# Variants of a minibinder against a Rhizobium NADAR family protein

The target was a NADAR family protein from Rhizobium.

Target sequence: MSDDAEIRFYRANERPYGAFSNLYRREIVFEGETFVTSEHAYQAGKARKPEVRRWLMQAPSPALLAMAAHGLYYWDISPGWSKTKFDRMRRVLHTKFTQHEDLQELLLSTGASRLVETAVTDSEVNRLWGEVNGVGQNMLGVLLMELRDQLRCEVSAAPQVEAAE

Starting binder sequence: MLSEEKREYAREMKKRILKAFADYLEELEEDEDDDDYDDDNDDDGDDEFVDIEEFIEQMEEYIDSLKDFVSEIFSD

All structures and binding effects described here were computed, and none was measured.

## D46S and Y62K

Binder Asp46 lay against target Arg25, while Tyr62, in binder helix 3, hydrogen-bonded to the backbone of target Trp55 and contacted Trp55, Ala59, Pro60, Leu64 and Ala68. With both replaced, computed binding went down, and no reliable pose emerged. Lysine probably suited this nonpolar patch poorly, although the mutations were not tested separately.

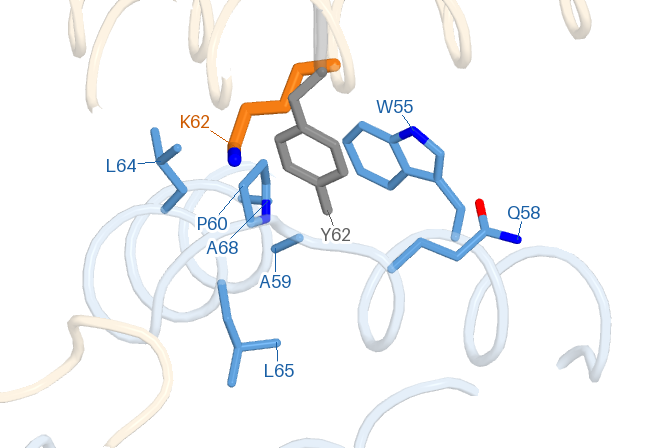
Y62K overlaid on the earlier pose near target Trp55, Pro60 and Leu64, with the old side chain gray, the new one orange and target residues blue. Throughout, dashed lines are the polar contacts of just the one model drawn; the text follows the consensus of the predictions, so the two can differ.

## D46V and Y62E

The same binder residues, facing target Arg25 and the Trp55 patch, became valine and glutamate. This variant was predicted to destabilize the complex and could not be placed with confidence. Either charge at position 62 may have been a poor substitute for the ring, but Asp46 was again lost too.

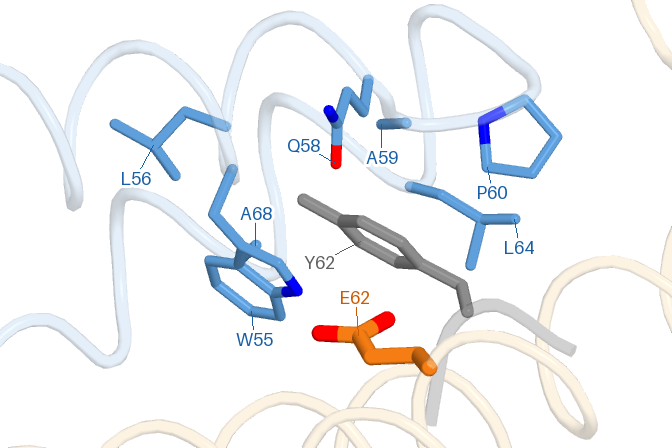
Y62E overlaid on the earlier pose near target Trp55, Pro60 and Leu64.

## M13N and L66W

Binder Met13 grazed target Gly71 and Leu72, and binder Leu66 rested on target Trp55. Computed binding fell, leaving the pose uncertain. Tryptophan may have crowded the interface, or asparagine may have weakened helix 1.

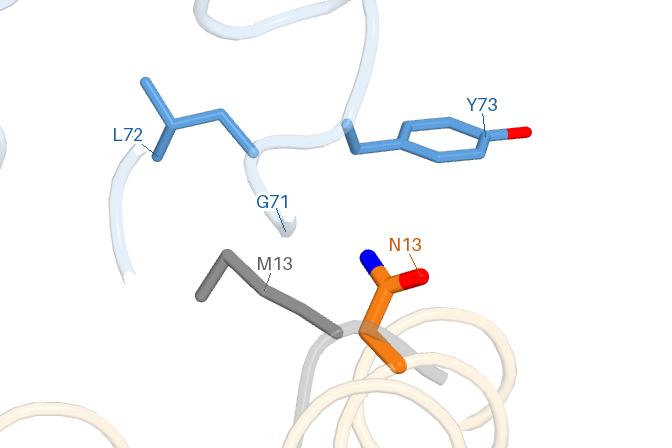
M13N overlaid on the earlier pose near target Gly71, Leu72 and Tyr73.

## A20K and G45L

Ala20, in binder helix 1, contacted target Met67, and Gly45, in helix 2, only brushed target Arg15. The pair was predicted to stabilize the complex and became the parent sequence. Lys20 reached beyond Met67 to target His70 and Gly71, whereas Leu45 made no persistent contact. Lysine's reach or leucine's preference for helices could have contributed.

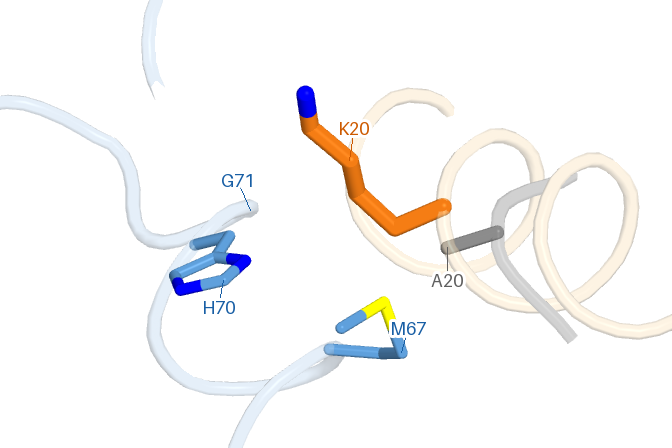
A20K beside target Met67, His70 and Gly71.

## D31P

Asp31, in binder helix 1, formed a salt bridge with target Arg11. Proline here lowered computed binding. It scarcely reached Arg11, binder Glu27 also lost its bridge to that arginine, and binder Phe21 left target Ala68. Lost charge pairing and a distorted helix were both plausible causes.

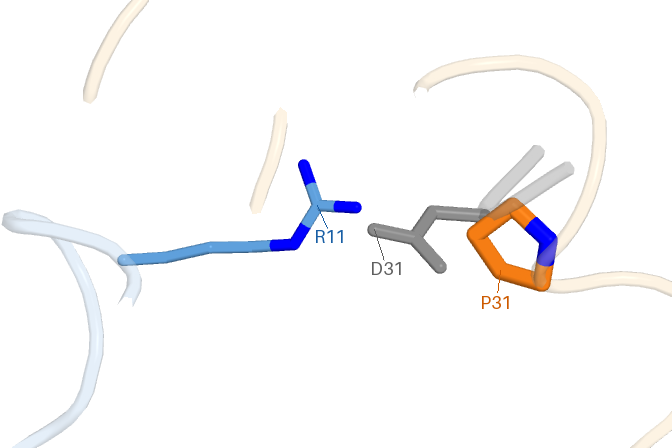
D31P beside target Arg11.

## F69P

Phe69, in binder helix 3, lay against target Glu51, Val52 and Trp55. Computed binding dropped sharply, with no dependable pose. Proline lacks the backbone hydrogen that a helix needs, and probably disrupted this segment while removing its nonpolar contact.

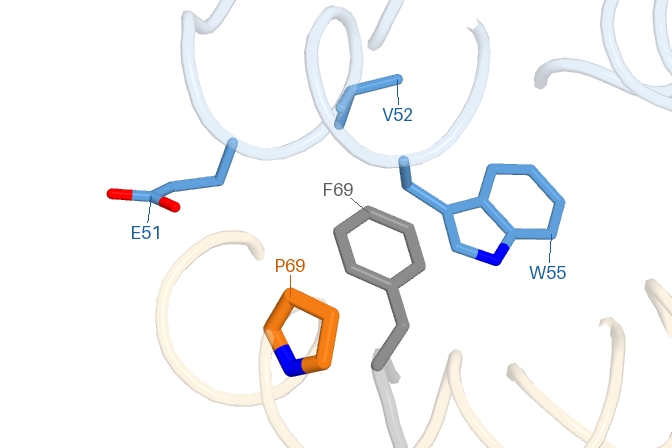
F69P beside target Glu51, Val52 and Trp55.

## D46T and E48N

In the parent sequence, binder Asp46 no longer had a lasting target contact, and binder Glu48 just grazed target Tyr24. Computed binding went up, and both mutations were carried forward.

Thr46 made no stable contact, but Asn48 settled against target Ala12, Asn13 and Tyr24 and hydrogen-bonded to the Arg25 backbone. The binder's Asp47 backbone also bonded to Arg25, its Leu45 met target Arg15, and its own Tyr24 hydrogen-bonded to target Arg11. The short, neutral amide may have fitted these loops better, though its effect was not isolated.

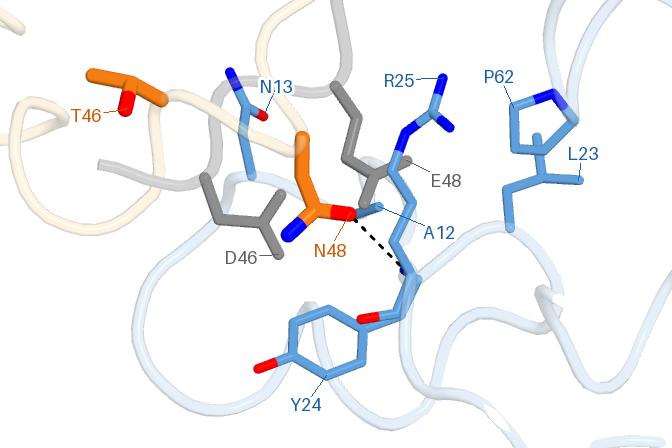
E48N and D46T near target Ala12, Asn13, Tyr24 and Arg25.

## E30P

Glu30, in binder helix 1, made only marginal contact with target Val120. The mutation was predicted to destabilize the complex severely, and the pose became unreliable. So small a contact hardly explained this; proline more likely disturbed the helix carrying Glu27 and Asp31.

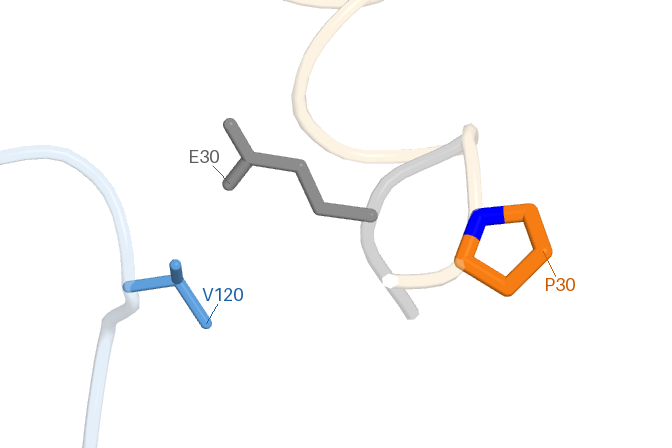
E30P beside target Val120.

## K20D and L45R

Binder Lys20 contacted target Met67 and His70, and binder Leu45 lay on target Asn13 and Arg15. Computed binding was essentially unchanged, so the parent sequence was retained. Asp20 kept only Met67, and Arg45 had no persistent partner. Binder Ile17 and Phe21 lost contacts while Met13, Phe55 and Tyr62 gained others, perhaps compensating. Neither Lys20 nor Leu45 appeared indispensable.

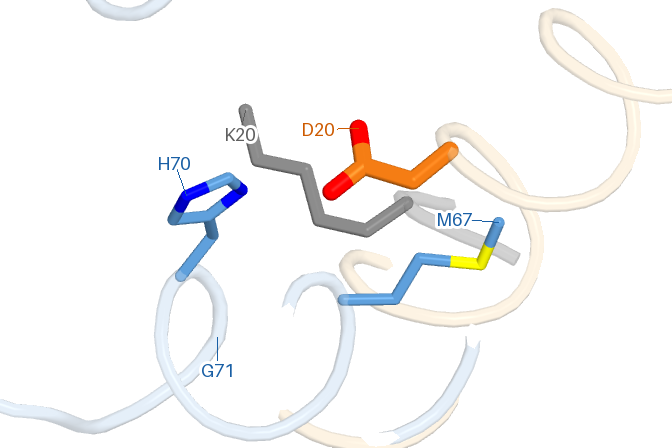
K20D beside target Met67, His70 and Gly71.

## E30I and F55W

Binder Glu30 skimmed target Val120, and Phe55, in binder helix 3, rested on target Leu64. A large fall in computed binding followed, and no trustworthy pose was found. The larger ring may not have fitted beside Leu64, but losing Glu30, common to this variant and E30P, could also have mattered.

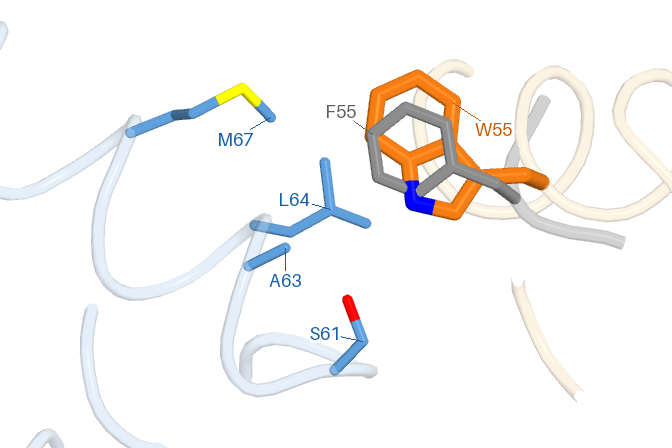
F55W beside target Ala63, Leu64 and Met67.

## F69L

Binder Phe69, which covered target Glu51, Val52 and Trp55, became leucine. This was predicted to stabilize the complex, and the variant became the parent sequence. Leu69 kept the same partners, while binder Glu72 gained contact with target Glu51, Met13 with target Leu72, and Arg16 with target Tyr73. A smaller nonpolar side chain that still favored a helix may have let the binder seat more closely.

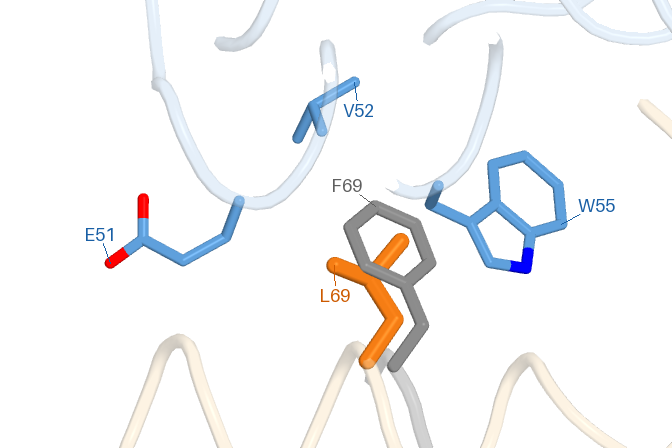
F69L beside target Glu51, Val52 and Trp55.

## Y24F

Binder Tyr24 hydrogen-bonded to target Arg11 and contacted target Ala63 and Met67. Removing its hydroxyl sent computed binding steeply down. Phe24 kept the nonpolar contacts, but the hydrogen bond disappeared, as did binder Glu27's salt bridge to Arg11 and binder Leu45's contact with target Asn13. Although binder Asp31 now lay against Arg11, the hydroxyl had probably helped position the arginine for Glu27.

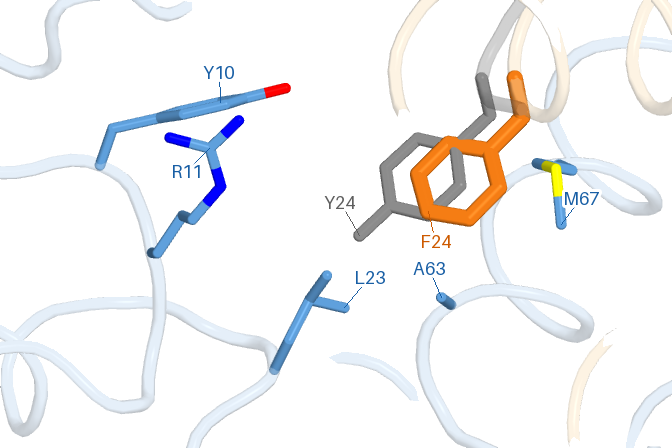
Y24F beside target Arg11, Ala63 and Met67.

## D42Q and Q58F

Asp42, in a binder loop, formed a salt bridge with target Arg15, and Gln58, in helix 3, lay on target Pro60. Together the mutations were predicted to destabilize the complex greatly, and the binder's placement was uncertain. The lost charge, added bulk near Pro60, or both could have been responsible.

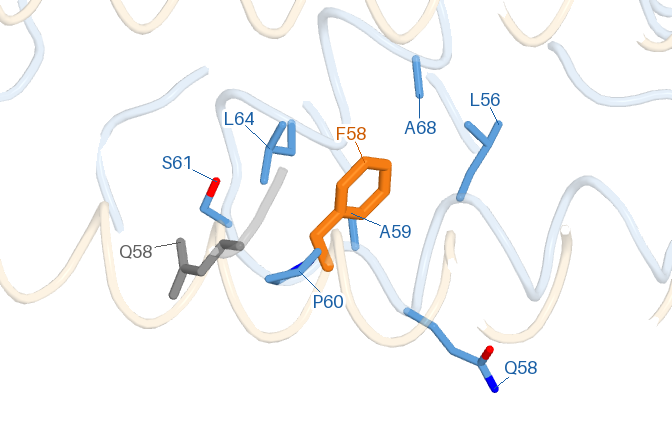
Q58F overlaid on the earlier pose near target Pro60, Ser61 and Leu64.

## Q58D

Binder Gln58, next to target Pro60, became aspartate. Computed binding stayed about level, and the mutation was not kept. Asp58 still contacted Pro60, suggesting that this contact did not require glutamine.

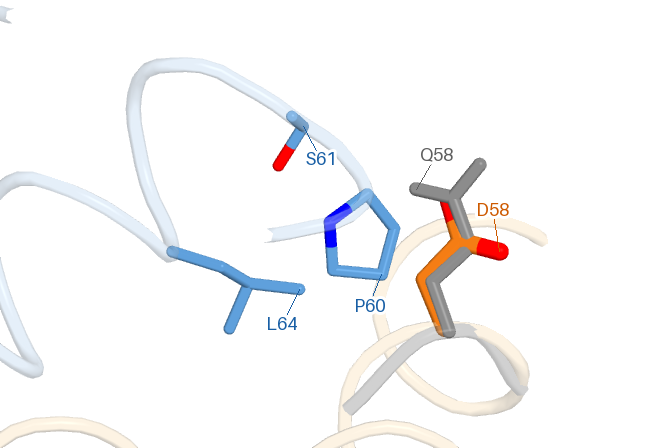
Q58D beside target Pro60, Ser61 and Leu64.

## E12G

Glu12, in binder helix 1, lay against target Tyr73. Glycine was predicted to leave the complex about as stable as before and was not adopted. It hardly touched Tyr73, but the binder's Met13 backbone gained a hydrogen bond to that residue as Met13 left target Leu72. The glutamate's contact seemed minor or replaceable.

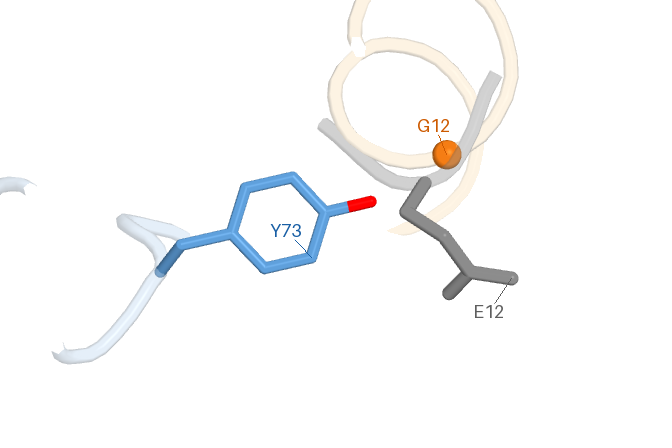
E12G beside target Tyr73.

## Y24F and D47G

Binder Tyr24 bonded to target Arg11 and contacted Ala63 and Met67, while the binder's Asp47 backbone bonded to target Arg25. Computed binding went down markedly. Phe24 retained only Met67, Gly47 had no lasting contact, and binder Lys20, Phe21 and Glu27 lost contact with target Gly71, Ala68 and Arg11, respectively. Y24F alone had caused a large drop, so glycine's share remained unclear.

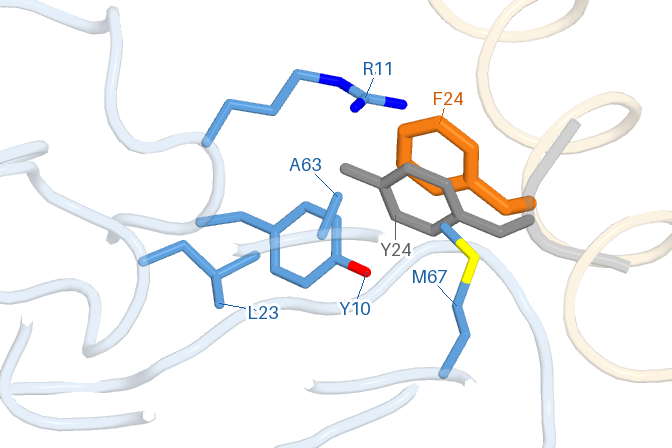
Y24F, from the double variant, beside target Arg11, Ala63 and Met67.

## Final design

The best design carried A20K, G45L, D46T, E48N and F69L. Its computed binding was far above that of the starting binder, and its interface was modelled with confidence.

Final binder sequence: MLSEEKREYAREMKKRILKKFADYLEELEEDEDDDDYDDDNDDDLTDNFVDIEEFIEQMEEYIDSLKDLVSEIFSD

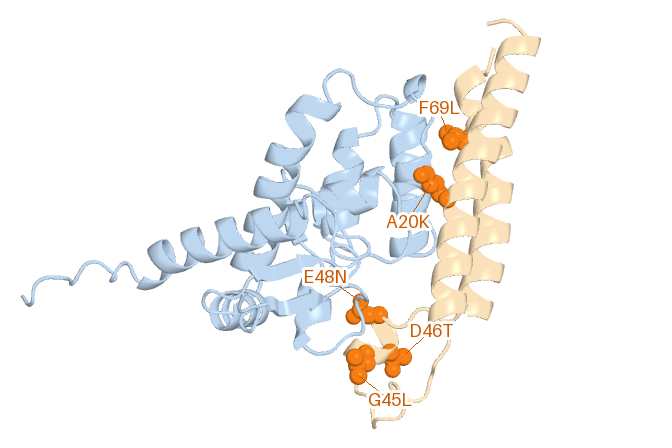
The final complex, with the target pale blue, the binder pale orange and side chains differing from the start as orange spheres.

## What the predictions favored

The target's largely nonpolar helical face, around Trp55, Leu64, Met67 and Ala68, was covered by binder Ile17, Phe21, Phe55, Met59, Tyr62, Leu66 and Leu69. The predictions favored leucine over phenylalanine at binder position 69. Charges at 62 and tryptophan at 55 or 66 fared poorly, although only in double variants.

The target's loops called for polar partners. The clearest preference was for tyrosine at binder position 24, joined at target Arg11 by acidic residues at 27 and 31. Binder Asp42 paired with target Arg15, and Asn48, favored together with Thr46, bonded to the target Arg25 backbone. Near target Gly71 to Asp76, binder Tyr9 and Arg16 supplied further hydrogen bonds but were never varied.

Binder positions 12, 20, 45 and 58 tolerated some substitutions, although Lys20 with Leu45 was favored over the original alanine and glycine. The predictions argued against removing the binder's Tyr24 hydroxyl, combining D42Q with Q58F, or placing proline at helical positions 30, 31 or 69, even where the original side chain hardly reached the target.